Designing an antibody Fv against a Spirochaetota response regulator

The chemical problem at this site is a mixed surface, with nonpolar side chains lying among charged and polar ones. An antibody has to cover the first kind without leaving the second buried and unpaired. The target is a two-component system response regulator from Spirochaetota, possibly just one domain of it.

Target sequence: MIRGLIVDDAAIMRLRLREILEPRYEIVAEAGDGNEAIEMYDRYKPDFITLDISMPNTNGMEALEILMQRTPPPRIIIVSAVGQQRLVIKALQGGAKDFVIKPFESPRVLKAVERVMSNGTNPG

Starting Fv: VH: EVKLEESGGGLVQPGGSMKLSCATSGFDFDNYLIDWVRQSPEKGLEWVAEILTVSLGSATYYAESVKGRFTISRDDSKRRVYLQMNTLRAEDTGIYYCTGRSITKEPMQYWGQGTLVTVSA VL: DVVMTQTPLSLPVSLGNQASISCRSSQSLVSSTGTNYLHWYLQKPGQSPKLLIYKASNRASGVPDRFSGSGSGTDFTLKISRVEAEDLGVYFCSQDYYEDITFGSGTKLEIK

Backbone model:
């Protein structure tokens, strides 16, 4: 079963993503900031990560950069707010595989995970 | 092969209008941001405007010097980007390049050959 | 606005010698993780600019290894270890860390 990590500083957002993803995927951990995301990734080694880059501390992009140095690098889906599209671009250039913009719907989130897990053109 | 080709430049009087076109080919239009950058002897290279992919809502951004006067747009069916320039001033004179940069790779990787815009009485 | 200051504005050099170009930013371009959003372009005579170095030190595809970039924060350097005739042109630094994208005024590399 494909295993995921949800990263968002808002418990309500983590709950919504878990509700969307748990019917199809195993959510093995959650994280509230970038440092916790790195710790949870190293401990549980999930297949994918949903990473919110709109977190009020500035370490979401730092976490992405650190995680992308892992071997193999994780498959990361960016979660972002409207108005942060340039930050999404920087994250994709840093190695993220897909993105969703808040507010998000269940089909879009599930499609993002399906795409990043089925596309074998990028190692990881 | 990636190609960008600008057209629509020429001579125009101050206060006039002009529309530039950027024809694109050889890349996934949904994976590239398009920017307009101009070049003049006085100011060198100057970023003018950017339009993001449809997947990013075709969001637009403008340099302060052109806000309210210039409009960047895209036509995905024709794989073209446009720059509508209104209320032109002498300081808008220069060579206008369209540039492509991948949302996943290097900044401003592809440049067209440029089109000359001259704003003169 | 972020001002990018290049020195020198003109750099005459003998073929085979090293060239060194400085770019100074009015604001820091380094992220909290050490990534520098500073890029270098070369514009050869009669051509449009071409990406040379991105994120301070990474060579763009097809760029010879005689080109190297270094620096962090506000001070950056482009080096050409052995200048060749095809390296002549104007070199621009650029930042895209902030909302405005800005360029340096250029350094013209010329044969001495």
């Amino acid at each position: 079963m494909i295993r995921g990590l949800i990263v968002d500083d808002a418990a309500i957002m983590r709950l919504r993503l878990r509700e969307i993803l748990e019917p199809r995927y195993e959510i093995v951990a959650e994280a509230g900031d970038g440092n916790e995301a790195i710790e949870m990734y190293d401990r549980y080694k999930p297949d994918f990560i949903t990473l919110d880059i709109s977190m009020p501390n500035t370490n979401g992009m730092e976490a992405l950069e650190i995680l992308m140095q892992r071997t193999p690098p994780p498959r990361i889906i960016i979660v972002s707010a409207v108005g942060q599209q340039r930050l999404v671009i920087k994250a994709l250039q840093g190695g993220a595989k897909d993105f969703v913009i808040k507010p998000f719907e269940s089909p879009r989130v599930l499609k993002a995970v399906e795409r990043v897990m089925s596309n074998g053109t990028n190692p990881g | 092969e990636v190609k960008l080709e600008e057209s629509g430049g020429g001579l125009v009087q101050p206060g006039g209008s002009m529309k530039l076109s950027c024809a694109t080919s050889g890349f996934d239009f949904d994976n590239y941001l398009i920017d307009w950058v101009r070049q003049s002897p006085e100011k060198g290279l100057e970023w003018v405007a950017e339009i993001l992919t449809v997947s990013l809502g075709s969001a637009t951004y403008y340099a302060e010097s052109v806000k309210g006067r210039f409009t960047i747009s895209r036509d995905d069916s024709k794989r073209r980007v446009y720059l509508q320039m209104n209320t032109l001033r002498a300081e808008d004179t220069g060579i206008y390049y369209c540039t492509g940069r991948s949302i996943t790779k290097e900044p401003m990787q592809y440049w067209g050959q440029g089109t000359l815009v001259t704003v003169s009485a | 606005d972020v001002v990018m200051t290049q020195t020198p504005l003109s750099l005459p050099v003998s073929l085979g010698n090293q060239a060194s170009i400085s770019c100074r930013s009015s604001q820091s371009l380094v992220s909290s993780t050490g990534t520098n959003y500073l890029h270098w372009y070369l514009q050869k005579p009669g051509q449009s600019p071409k990406l040379l170095i991105y994120k301070a030190s990474n060579r763009a595809s097809g760029v010879p290894d005689r080109f190297s970039g270094s620096g962090s924060g506000t001070d950056f350097t482009l080096k050409i270890s052995r200048v060749e005739a095809e390296d002549l042109g104007v070199y621009f630094c650029s930042q895209d860390y902030y909302e405005d994208i800005t360029f340096g005024s250029g350094t013209k590399l010329e044969i001495k």

Every structure and binding effect here is a computational prediction, and none is a laboratory measurement. HC and LC mark the antibody's heavy and light chains, each numbered sequentially rather than by an antibody scheme. Each design is built on the baseline, meaning the best design so far, and compared with it.

Design 1. Here HC p.Met108Ile / LC p.Thr33Val is examined, and predicted binding is enhanced. The starting Fv cannot be placed reliably on the target, but this one can. LC Val33, in CDR-L1, rests against target Glu65, while HC Ile108, in CDR-H3, makes no lasting contact. Swapping a hydroxyl for a methyl may suit the carbon stem of that glutamate, though neither replacement is tested alone. This becomes the baseline.

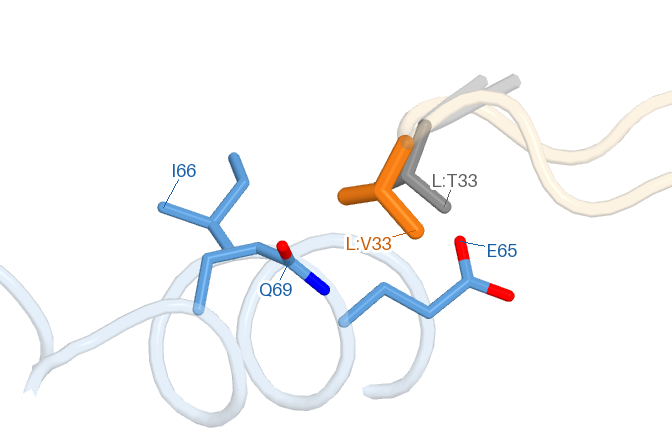
LC p.Thr33Val near target Glu65, Ile66 and Gln69, with the old binder laid onto the new pose, the old side chain gray, the new one orange and target residues blue. In every panel, a dashed line is a polar contact in that particular model; a bond that most other predictions lack is treated as absent in the text.

Design 2. Predicted verdict on HC p.Leu33Ala/p.Leu52Tyr: much worse binding. In the baseline, HC Leu33 (CDR-H1) and Leu52 (CDR-H2) both lean on target Ile89, and Leu52 also meets target Gln85. The variant has no dependable pose. Alanine probably leaves a gap beside Ile89, and tyrosine may crowd it. Both leucines stay.

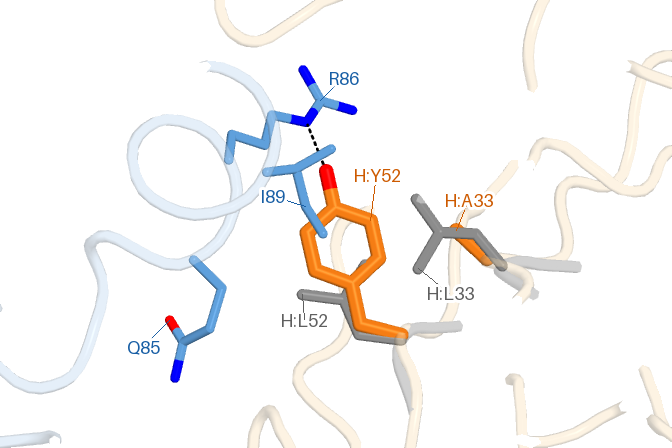
HC p.Leu33Ala/p.Leu52Tyr beside target Gln85, Arg86 and Ile89.

Design 3. With HC p.Ser55Leu/p.Ile103Glu, the predicted binding is far weaker than the baseline's. HC Ser55 (CDR-H2) only grazes target Phe99, whereas HC Ile103 (CDR-H3) sits against target Leu92. After the replacements, placement is uncertain. A carboxylate facing leucine would give up water without gaining a partner, a plausible cause, although the bulkier Leu55 may contribute. Neither is kept.

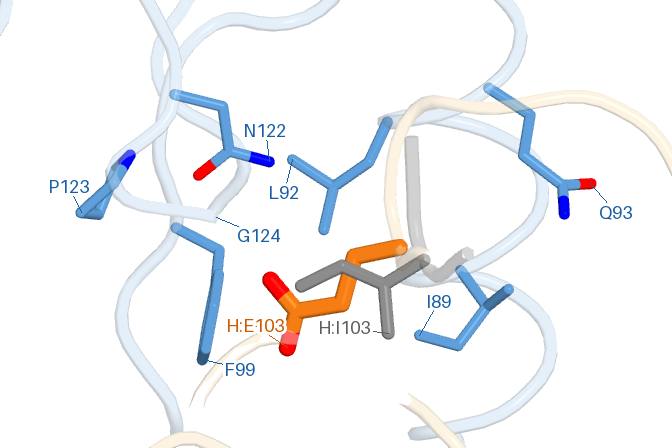
HC p.Ile103Glu with target residues including Ile89, Leu92, Phe99 and Pro123.

Design 4. For this binder, HC p.Leu52Tyr / LC p.Tyr37Trp is predicted to hinder binding severely. HC Leu52 normally covers target Gln85 and Ile89, and LC Tyr37 (CDR-L1) brushes target Glu65 and Lys90. With both enlarged, no convincing pose emerges. Tyr52 is shared with design 2, which makes it a suspect without isolating it. The baseline stands.

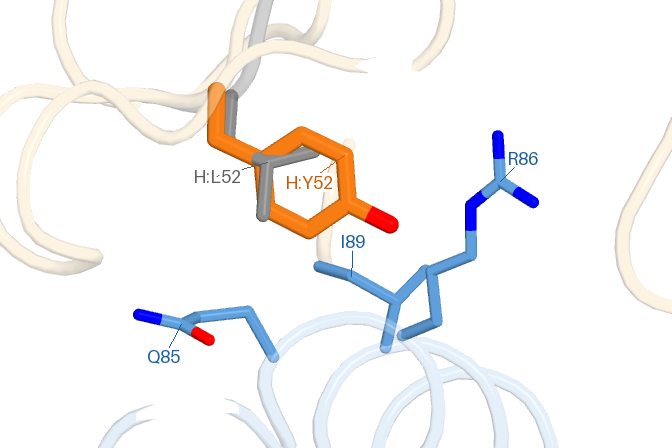
HC p.Leu52Tyr next to target Gln85, Arg86 and Ile89.

Design 5. HC p.Leu56Phe/p.Ser102Arg is computed to be strongly unfavorable for binding. HC Leu56 (CDR-H2) nestles among target Gln85, Val88, Ile89 and Phe99, and HC Ser102 (CDR-H3) has a backbone hydrogen bond with target Gln93. The variant cannot be positioned with confidence. Either larger side chain could disturb a close fit, and both are dropped.

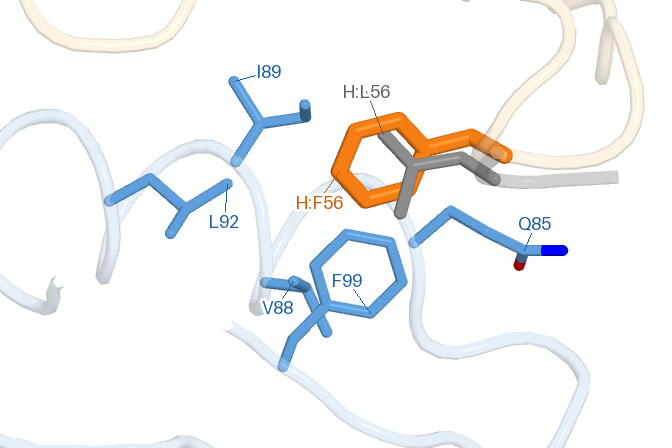
HC p.Leu56Phe among target Gln85, Val88, Ile89, Leu92 and Phe99.

Design 6. Next comes HC p.Glu106Pro / LC p.Ser31Thr, which enhances predicted binding. At LC 31 (CDR-L1), a glancing contact with target Glu65 becomes real packing, presumably through threonine's extra methyl. HC 106 (CDR-H3) skims target Gln93 before and after, so any benefit from proline might lie in stiffening the loop or removing a charge. Both enter the baseline.

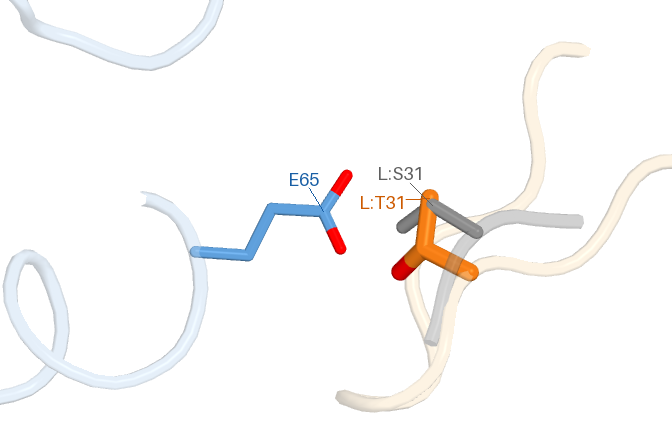
LC p.Ser31Thr beside target Glu65.

Design 7. The modelled verdict on HC p.Leu56Gly/p.Pro106His is that binding worsens sharply. Glycine removes the side chain that lies against target Gln85, Val88, Ile89 and Phe99, and no reliable pose remains. HC Pro106 has only a light contact with target Gln93, so the emptied patch seems the likelier cause. Neither replacement carries forward.

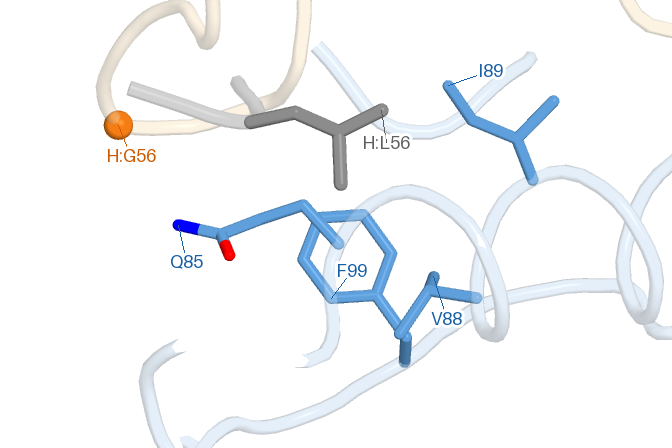
HC p.Leu56Gly near target Gln85, Val88, Ile89 and Phe99, with the variant laid onto the earlier design's pose.

Design 8. For HC p.Leu56Tyr/p.Ile103Leu, the computed call is much weaker binding than the baseline. These residues normally cover neighboring nonpolar ground: HC Leu56 around target Val88, Ile89 and Phe99, and HC Ile103 on target Leu92 and Pro123. The variant's pose is unresolved. Tyrosine adds bulk and a hydroxyl, and leucine moves a branch point, so shape may matter as well as hydrophobicity. The baseline is unchanged.

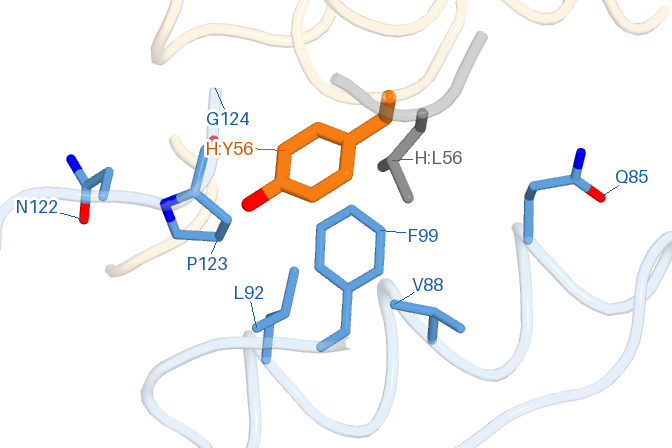
HC p.Leu56Tyr near target Val88, Leu92, Phe99 and Pro123, with the variant laid onto the earlier design's pose.

Design 9. In this Fv, HC p.Gly57Leu is predicted to help binding. The CDR-H2 glycine has no persistent contact, while leucine reaches target Val82 and Ile101. As a lone replacement it earns the credit, most likely by burying more nonpolar surface next to HC Leu56. It joins the baseline.

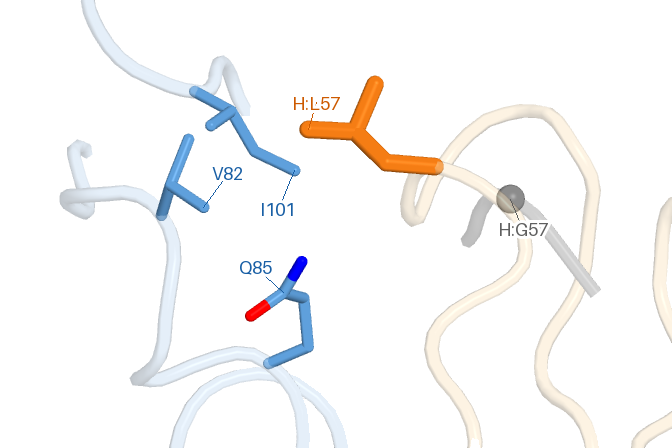
HC p.Gly57Leu with target Val82, Gln85 and Ile101.

Design 10. HC p.Leu57Val/p.Thr104Val is modelled as unfavorable for binding. HC Val57 loses target Val82 and Ile101 and merely brushes target Gln85, apparently lacking the reach. HC Val104 (CDR-H3) settles on target Pro123, where threonine only skimmed target Leu92, Gln93 and Pro123. The pose also shifts: LC Tyr37 gains packing with target Lys90, but LC Ser32 loses its hydrogen bond to target Glu65. The pair is discarded.

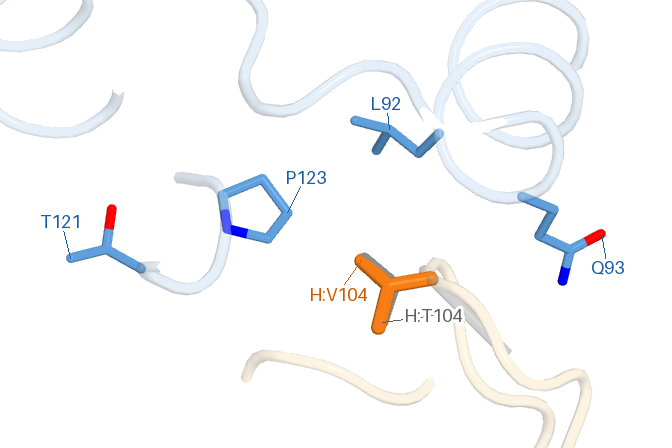
HC p.Thr104Val near target Leu92, Gln93 and Pro123.

Design 11. Here the change is LC p.Ser32Val/p.Tyr97Lys, and predicted binding is enhanced. LC 32 (CDR-L1) trades its hydrogen bond with target Glu65 for packing against target Glu62. LC 97 (CDR-L3) gives up packing and a backbone hydrogen bond with target Lys90, keeping only a faint contact, while LC Asp96 picks up a backbone bond to that lysine. These exchanges do not clearly explain the gain. This is the new baseline.

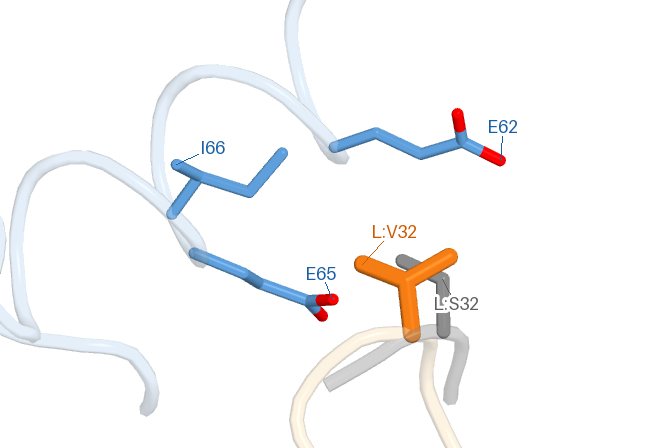
LC p.Ser32Val beside target Glu62, Glu65 and Ile66.

Design 12. Predicted verdict on HC p.Val54Pro/p.Lys105Arg / LC p.Asp96Ser: binding holds about steady. HC 54 (CDR-H2) has no lasting contact either way. HC Arg105 (CDR-H3) turns lysine's slight contact with target Gln93 into a backbone hydrogen bond, and LC Ser96 preserves the one with target Lys90. LC Glu99, however, loses its backbone bond with target Arg86. Gain and loss may cancel, and the baseline stays.

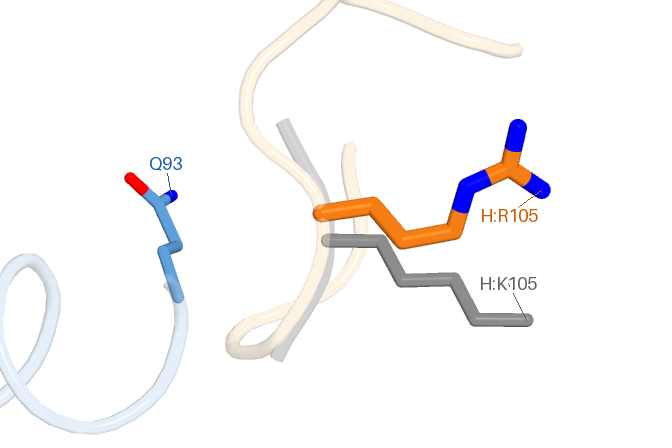
HC p.Lys105Arg next to target Gln93.

Design 13. With HC p.Lys105Arg / LC p.Asp96Ser/p.Asp100Asn, computed binding is essentially unchanged from the baseline. Arg105 and Ser96 behave as in design 12, and LC Glu99 again loses its backbone bond. At LC 100 (CDR-L3), a salt bridge with target Arg86 becomes a neutral hydrogen bond. HC Leu57 renews its packing with target Val82, and LC Lys97 gains a backbone bond with target Lys90. With no clear net benefit, the set is not adopted.

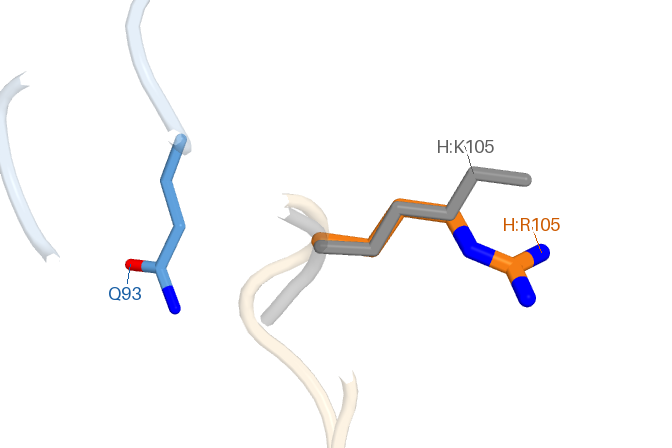
HC p.Lys105Arg alongside target Gln93.

Design 14. For this binder, HC p.Leu52Arg/p.Ala59Leu is expected to hinder binding greatly. HC Leu52 lies on target Gln85 and Ile89, with HC Ala59 (CDR-H2) just reaching Gln85. No trustworthy pose survives. Arginine would bring positive charge close to target Ile89 and Arg86, and, like tyrosine, may simply be too large. Leu59 could add crowding. Both are set aside.

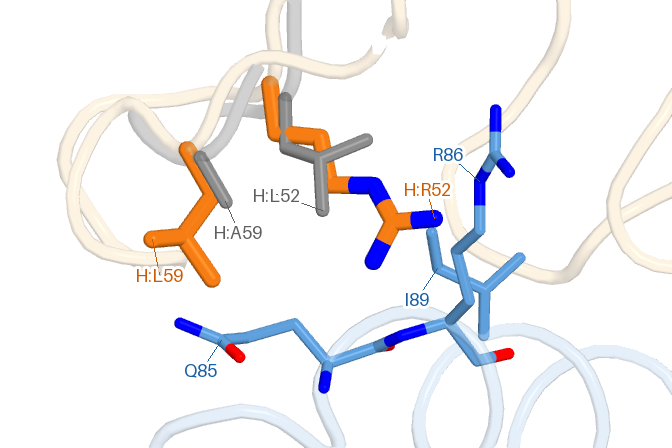
HC p.Leu52Arg/p.Ala59Leu near target Gln85, Arg86 and Ile89, with the variant laid onto the earlier design's pose.

Design 15. LC p.Asp96Ser/p.Tyr98His/p.Asp100Asn, all in CDR-L3, is predicted to be favorable for binding. Ser96 keeps the backbone bond with target Lys90, and Asn100 hydrogen-bonds to target Arg86 in place of the salt bridge. LC Glu99 loses its backbone bond with Arg86 but gains a salt bridge with Lys90, and HC Leu57 regains target Val82. Unlike design 13, this one has LC His98 and retains HC Lys105. Neither tyrosine nor histidine at 98 holds a contact, so any effect there is probably indirect. All three replacements enter the baseline.

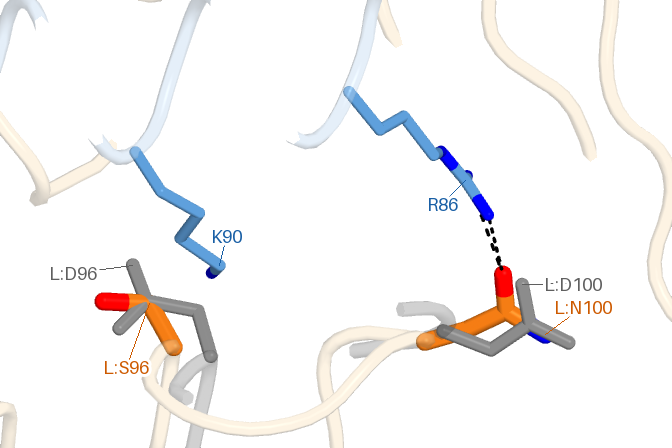
LC p.Asp96Ser/p.Asp100Asn with target Arg86 and Lys90.

Design 16. Here HC p.Leu33Glu/p.Leu56Phe is examined, and predicted binding is greatly diminished. HC Glu33 scarcely reaches target Ile89, which leucine covered. HC Phe56 keeps leucine's packing partners and adds target Leu92, but loses a backbone hydrogen bond with target Gln85. HC Ala59 closes on Gln85, while HC Ile103 leaves Leu92 and LC Thr31 and Val32 lose their packing on target Glu65 and Glu62. The ring can evidently be accommodated, though perhaps at its neighbors' expense, and the new charge may be costly too. Neither is retained.

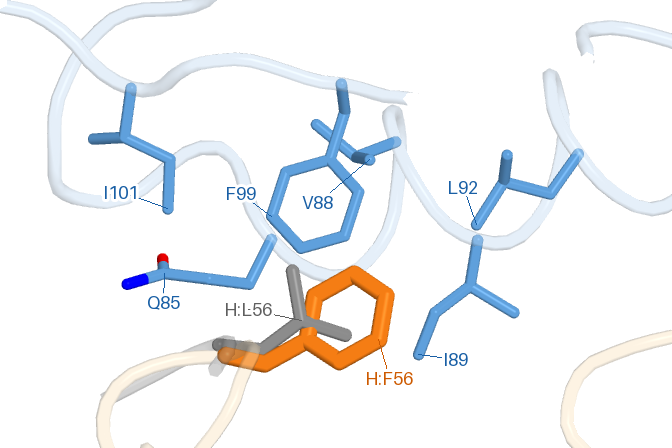
HC p.Leu56Phe amid target Gln85, Val88, Ile89, Leu92 and Phe99.

Design 17. The computed verdict on HC p.Asp30Gly/p.Leu57Ile/p.Ile103Pro is much worse binding. HC 30 (CDR-H1) loses a marginal contact with target Gly124. HC Ile57 holds target Ile101 but not Val82, and HC Pro103 meets target Ile89 instead of Leu92 and Pro123. HC Leu56 loses target Val88 and Gln85, hydrogen bond included. New packing of HC Val54 on target Phe99 and HC Ala59 on Gln85 apparently cannot compensate. The baseline stands.

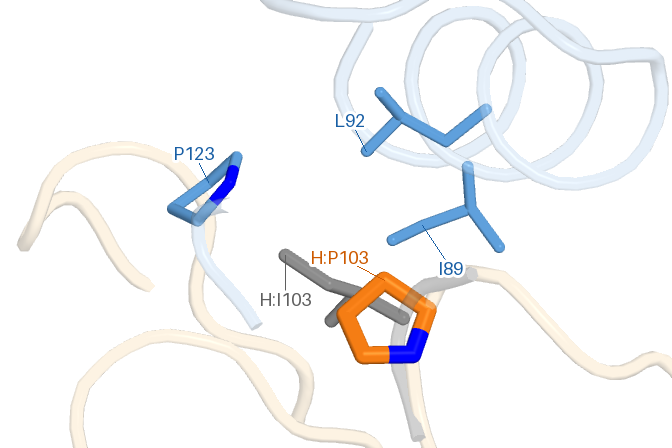
HC p.Ile103Pro near target Ile89, Leu92 and Pro123.

The best overall is design 15, with a confidently modelled interface and far better predicted binding than the start. It carries HC p.Gly57Leu/p.Glu106Pro/p.Met108Ile and LC p.Ser31Thr/p.Ser32Val/p.Thr33Val/p.Asp96Ser/p.Tyr97Lys/p.Tyr98His/p.Asp100Asn.

Final Fv: VH: EVKLEESGGGLVQPGGSMKLSCATSGFDFDNYLIDWVRQSPEKGLEWVAEILTVSLLSATYYAESVKGRFTISRDDSKRRVYLQMNTLRAEDTGIYYCTGRSITKPPIQYWGQGTLVTVSA VL: DVVMTQTPLSLPVSLGNQASISCRSSQSLVTVVGTNYLHWYLQKPGQSPKLLIYKASNRASGVPDRFSGSGSGTDFTLKISRVEAEDLGVYFCSQSKHENITFGSGTKLEIK

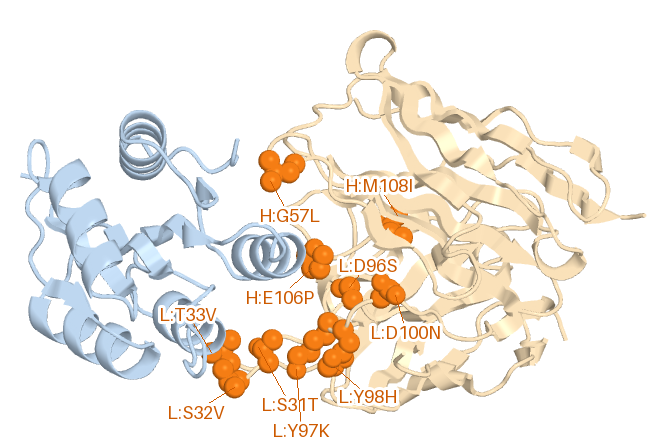
The whole final complex, with the target pale blue, the binder pale orange and side chains that differ from the start as orange spheres.

So what does this target want? The predictions favor an aliphatic core on the heavy chain: Leu33 and Leu52 on target Ile89, Leu56 among target Gln85, Val88, Ile89 and Phe99, Leu57 reaching target Val82 and Ile101, and Ile103 on target Leu92 and Pro123. Around it, HC Ser55 meets target Phe99 and HC Pro106 meets target Gln93.

In CDR-L1 they favor small branched side chains, with LC Thr31 on target Glu65, Val32 on Glu62, and Val33 on Glu65, Ile66 and Gln69. The target's basic residues get polar partners. LC Glu99 forms salt bridges with both Arg86 and Lys90, and LC Ser96 has a backbone hydrogen bond with Lys90. Arg86 also pairs with HC Glu50, hydrogen-bonds to LC Asn100 and rests against HC Tyr61.

The predictions argue against charge at HC 33, 52 or 103, aromatic rings at HC 52 or 56, and shrinking or reshaping any of the core side chains. Those warnings come from combined replacements, so they are firmer for the core as a whole than for any single position.